The starting design is a nanobody modelled against a Bacillota methylated-DNA--protein-cysteine methyltransferase. Its CDRs lie along a helix near the target's N terminus, while its framework rests against a neighbouring patch.

Target sequence: MQQEWIDLVLAIVAEVPKGKVASYSQVARLAGYPRYARQVGWVLRRAESFGQFPCHRIVHADGRLVEGWQEQRALLEEEGVRFRLTDRVDMAYYQWKEGNR

Starting nanobody: QVQLVESGGGLVQPGGSLRLSCAASGFTSKKLLDAWFRQAPGKEREGVSWLSTSDGKTTYVDSVKDRFTISRHNANNTVYLQMNMLKPEDTAIYYCAALASSYPGGVRYLKLYWGQGTQVTVSS

Numbering is sequential along each chain, with no antibody scheme. On the helix, binder leucines pack against target D7 and L8, and binder R108 forms a salt bridge with D7. Binder S52 and S54 hydrogen-bond to target E4, and binder W114 to target E15. Framework residues F37, E44, R45 and E46 cover target R29 and L30.

All structures here are computed, and so is every verdict on whether binding rises, falls or holds. Each mutant is built on and compared with the baseline, the best design up to that point. Substitutions always refer to the binder.

## Mutant 1: L112A

L112, in CDR3, packs against target L8. With alanine there, predicted binding is far weaker, and the model cannot place the binder reliably. Shortening the side chain probably removes a hydrophobic contact that helps seat CDR3 on the helix.

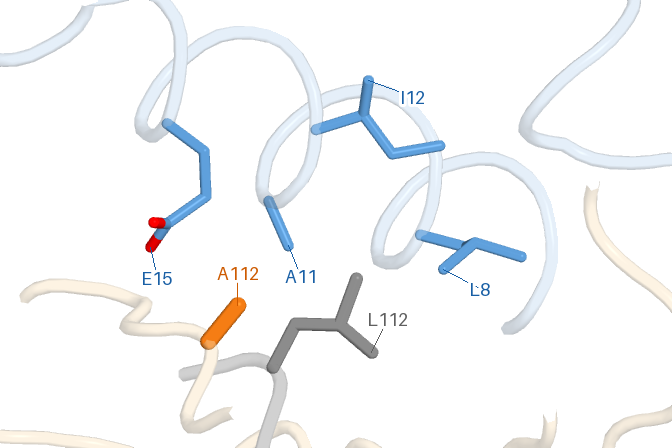
L112A near target L8, A11, I12 and E15, with the old side chain gray, the new one orange and target residues blue. These views use one predicted model apiece and draw its polar contacts as dashes; the text follows the consensus of the predictions, so the two can differ.

## Mutant 2: S54D+V107A+L110K+L112Y

S54 in CDR2 hydrogen-bonds to target E4. In CDR3, V107 has no stable contact, while L110 and L112 pack on target D7 and L8, respectively. The predicted effect is strongly negative, with no dependable binding geometry. An aspartate beside E4 could be repelled, and two packing leucines are replaced, but these effects cannot be separated here.

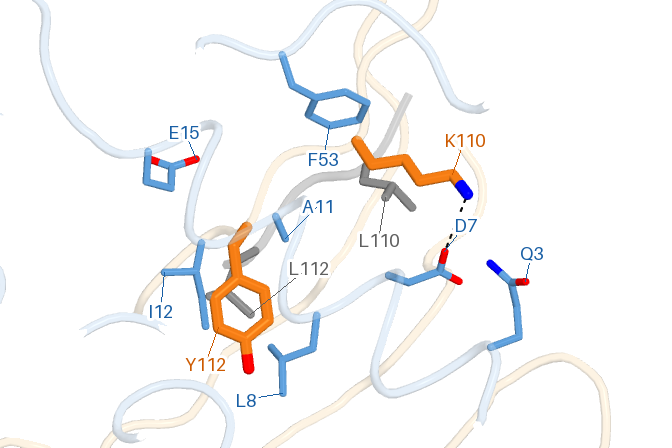
L112Y and L110K near target D7, L8, A11, E15 and F53.

## Mutant 3: L33F+T53N

L33 in CDR1 only grazes target E4, and T53 in CDR2 makes no lasting contact. The mutant is far inferior by the score, and its placement is uncertain. Such sparse contacts do not explain the loss, though the larger ring might crowd the interface or disturb the loops.

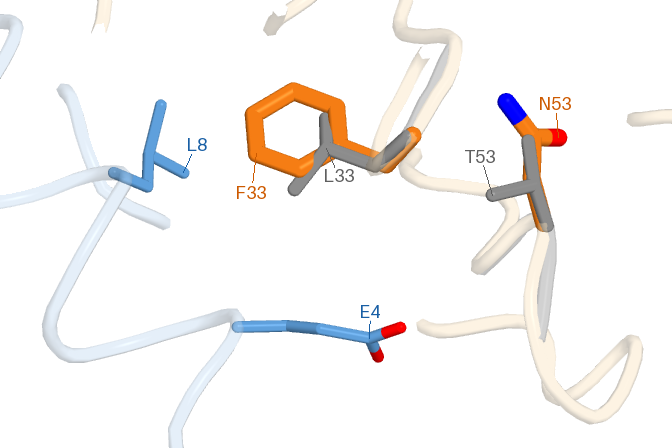
L33F and T53N overlaid on the baseline pose, with target E4 and L8.

## Mutant 4: L32K+L33K+L99R+L112S

In CDR1, L32 packs on target D7 and L33 brushes E4. In CDR3, L99 lies against target D7 and L8, and L112 against L8. The modelled interaction gets much weaker, and no clear docking emerges. Positive charges might seem to suit this acidic helix, but giving up so much hydrophobic surface likely costs more than they return.

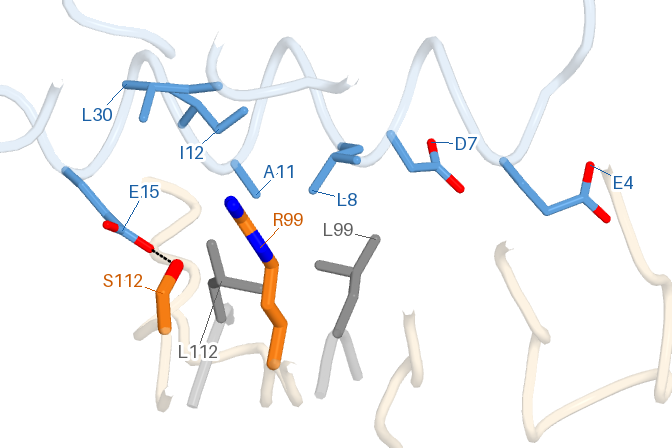
L99R and L112S near target E4, D7, L8, A11 and E15.

## Mutant 5: L112Y

This substitution puts an aromatic ring in place of the leucine that contacts target L8. Predicted binding is much weaker, without a trustworthy model of the complex. Since alanine and tyrosine each cause a large loss alone, the site appears to need a nonpolar side chain of about leucine's size and shape.

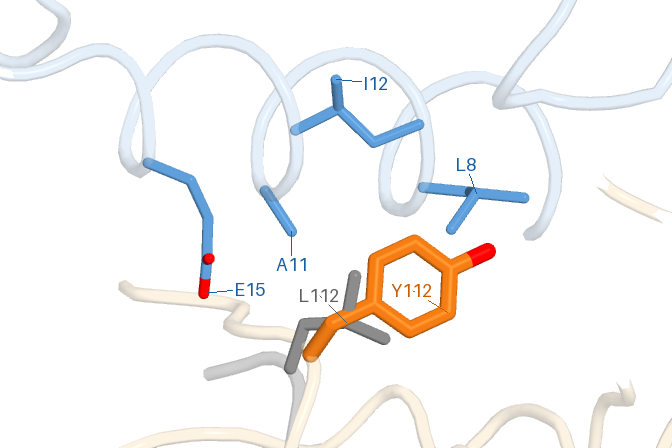
L112Y overlaid on the baseline pose, with target L8, A11, I12 and E15.

## Mutant 6: S52Q+S54T+R108G+L110E

Both CDR2 serines hydrogen-bond to target E4, while R108 pairs with target D7 and L110 packs against it. By the score, this mutant is greatly inferior, and the binder finds no settled position. Glycine cannot keep the salt bridge, and E110 would bring a like charge toward D7. Either could matter, as could the serine changes.

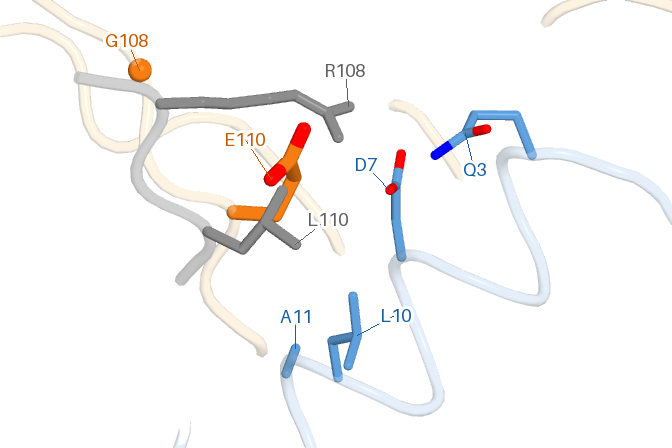
L110E and R108G near target Q3, D7, L10 and A11.

## Mutant 7: L32F+L112R

L32 rests on target D7, and L112 on target L8. The predicted effect is heavily negative, leaving the arrangement of the chains unresolved. A long, charged arginine is plausibly a poor partner for L8, in line with the other changes at 112. The contribution of L32F is unknown.

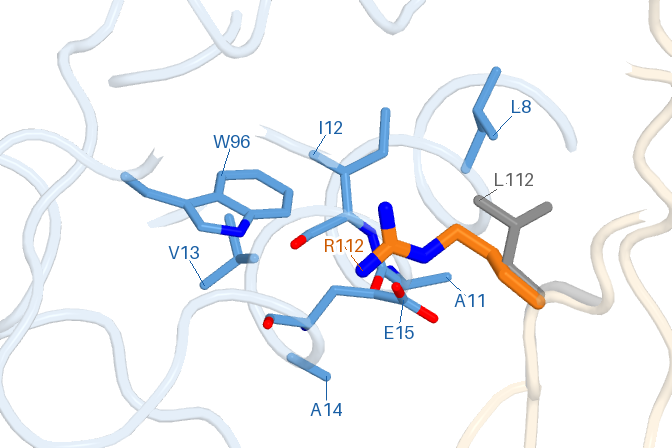
L112R overlaid on the baseline pose, with target L8, A11, I12 and E15.

## Mutant 8: L99N+L110S

Both CDR3 leucines pack on target D7, and L99 also reaches L8. With smaller polar residues in their place, the modelled interaction gets far weaker and yields no reliable contacts. This suggests that nonpolar packing matters even around an aspartate, although neither leucine is tested alone.

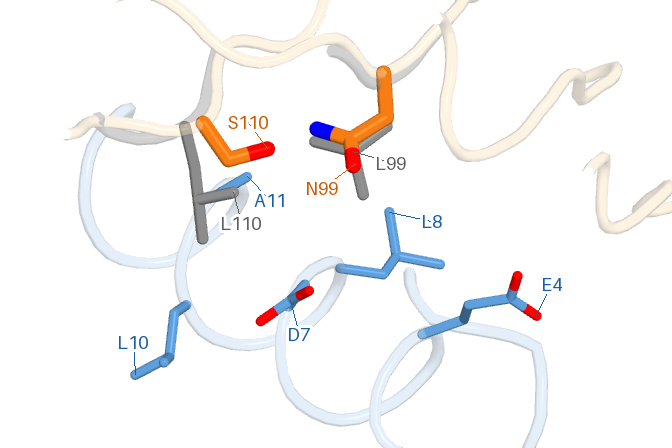
L110S and L99N overlaid on the baseline pose, with target D7, L8 and A11.

## Mutant 9: R108K+L112Y

R108 supplies the salt bridge to target D7, and L112 the packing on target L8. Predicted binding is far weaker, and the docking is uncertain. L112Y alone already causes a large loss, so this says little about whether lysine can stand in for arginine.

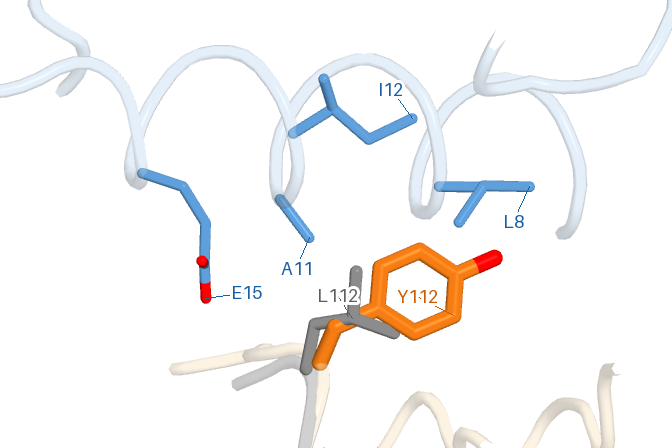
L112Y overlaid on the baseline pose, with target L8, A11, I12 and E15.

## Mutant 10: L32P+L99N

L32 and L99 both touch target D7, with L99 extending to L8. The pair is far inferior by the score and gives no credible binding mode. Proline may distort CDR1, and asparagine offers less nonpolar surface. L99N also appears in mutant 8, which makes it a suspect without isolating it.

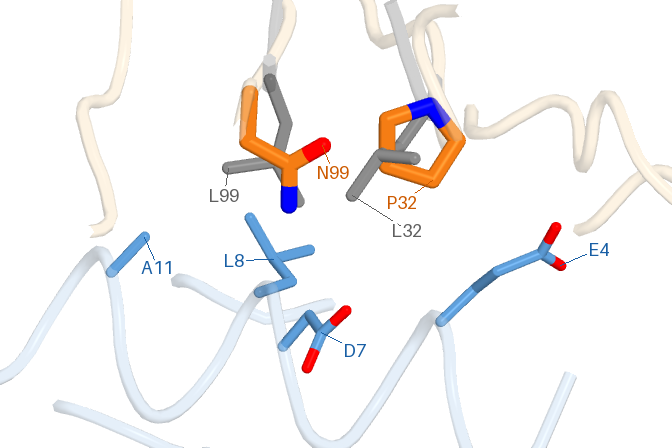
L99N and L32P near target E4, D7, L8 and A11.

## Mutant 11: K30R+D55S+A100L+V107I

D55 in CDR2 holds a negative charge close to target E4. K30 in CDR1 and A100 and V107 in CDR3 have no consistent target contact. The predicted effect is positive, and all four substitutions enter the baseline.

S55 now lightly touches E4 and I107 grazes target Q52, while R30 and L100 make no stable contact. Binder L33 gains packing on E4, W50 packs on target L8, and K57 hydrogen-bonds to target Q2, though S54 loses its bond to E4. Relief of charge repulsion is a plausible reason, but no single substitution can be credited.

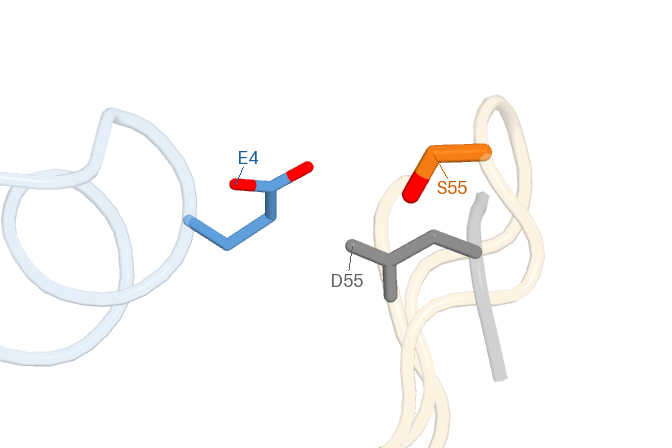
D55S beside target E4.

## Mutant 12: Y109T

Y109 sits in CDR3 between two interface residues but has no lasting contact itself. Predicted binding is essentially unchanged, and the baseline keeps tyrosine. Threonine makes no stable contact either, so the ring seems dispensable.

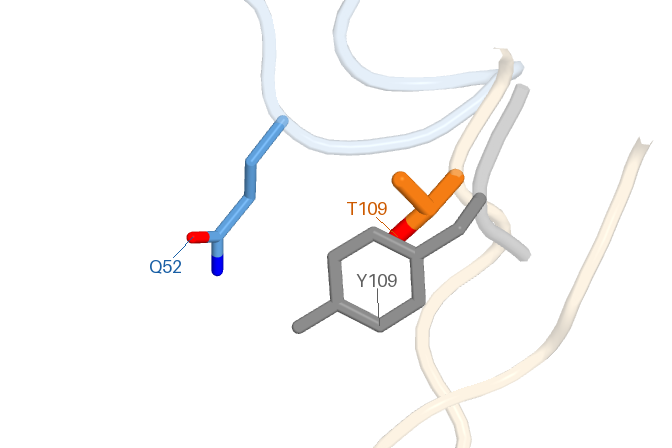
Y109T with target Q52.

## Mutant 13: Y109I+K111Y

Neither of these CDR3 residues engages the target consistently in the baseline. The modelled interaction gets much weaker, and the binder can no longer be placed with confidence. The baseline contacts do not account for this. Tolerance of threonine at 109 points tentatively to K111Y, but isoleucine may behave differently.

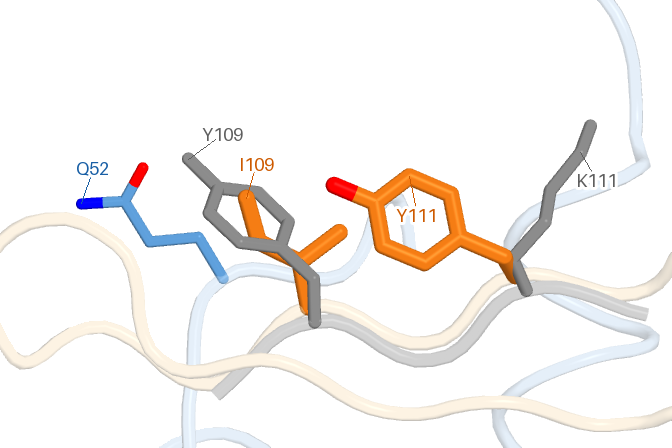
K111Y and Y109I with target Q52.

## Mutant 14: L32V+I107L

L32 packs on target D7, and I107 just reaches target Q52. The mutant is inferior by the score and is not kept. V32 only brushes E4 and D7, and L107 has no stable contact. Binder L110 gains packing on target L10, but the hydrogen bond from K57 to target Q2 disappears. These small shifts may add up, with no clear single cause.

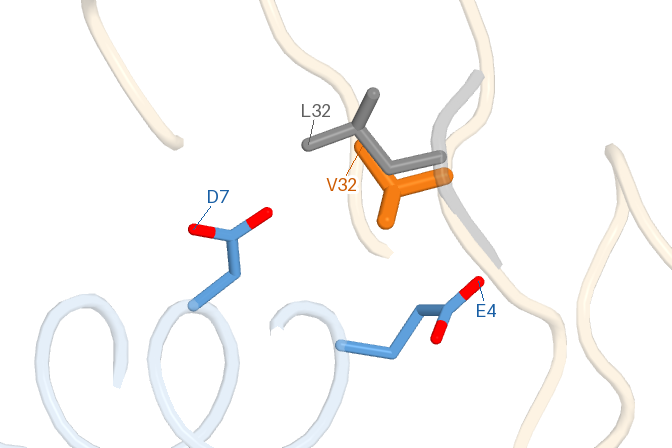
L32V near target E4 and D7.

## Mutant 15: S101E

S101 in CDR3 has no regular contact with the target. With glutamate there, predicted binding is stronger, and this mutant becomes the baseline. E101 makes no stable contact either, but binder L99 now also packs on target A11. The benefit is probably indirect, perhaps through the way CDR3 settles on the helix.

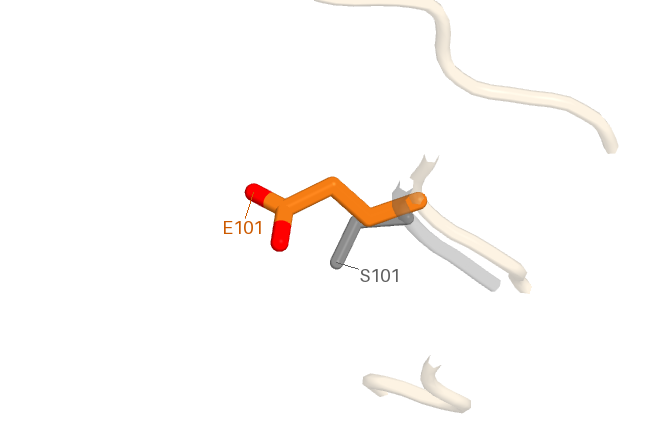
S101E, with no target residue close enough to draw.

## Mutant 16: L32N+T59G

L32 packs on target D7, while T59 in CDR2 skims target Q2 and Y33. The modelled interaction gets stronger, and both substitutions are kept.

N32 only grazes D7, and G59 only grazes Y33. Binder W50 shifts from target W5, L8 and A31 onto Q2 and E4, and S55 gains a hydrogen bond to E4. Removing the threonine side chain may let CDR2 reposition, though the two substitutions are not tested separately. Close packing by residue 32 appears not to be essential.

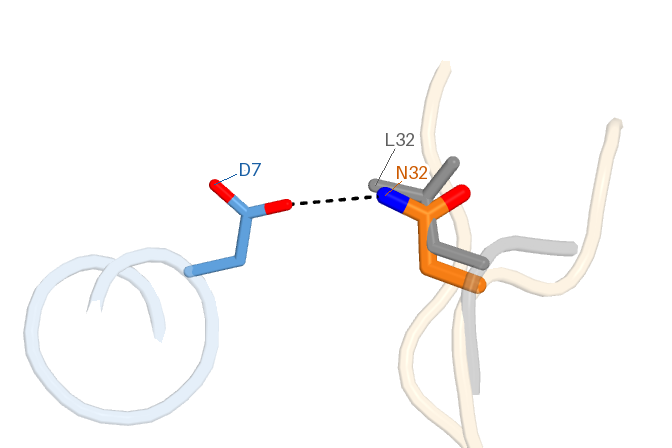
L32N beside target D7.

## The resulting design

The best design overall is mutant 16, which carries K30R+L32N+D55S+T59G+A100L+S101E+V107I. It is far superior to the start by the score, and its interface is predicted with confidence.

Final nanobody: QVQLVESGGGLVQPGGSLRLSCAASGFTSRKNLDAWFRQAPGKEREGVSWLSTSSGKTGYVDSVKDRFTISRHNANNTVYLQMNMLKPEDTAIYYCAALLESYPGGIRYLKLYWGQGTQVTVSS

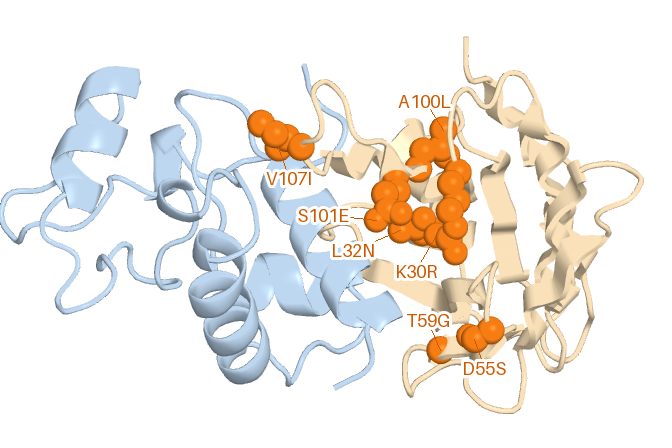
The final complex, with the target pale blue, the binder pale orange and side chains that differ from the start as orange spheres.

## What the target wants

The predictions favor a nonpolar surface along target D7, L8 and A11, supplied by binder L99, L110 and L112, with L33 also reaching L8. The evidence is firmest for leucine at 112, where both a smaller and a bulkier residue sharply weaken predicted binding. L99 and L110 are changed only in combinations, all with strongly negative predicted effects.

Around this core, the models favor partners for the helix's acidic residues. Target E4 takes hydrogen bonds from binder S52 and S55 and packing from L33 and W50. Target D7 pairs with R108, and target E15 forms a salt bridge with K111 and a hydrogen bond with W114. The framework patch at F37 and E44 to G47 covers target R29 and L30, including a salt bridge from E44 to R29, but no mutant tests it.

The predictions argue against resizing L112, making the CDR3 packing leucines polar or charged, and, more tentatively, placing an acid beside target E4. They favor keeping that core and exploring its edges, where a substitution may help by changing how other residues meet the target.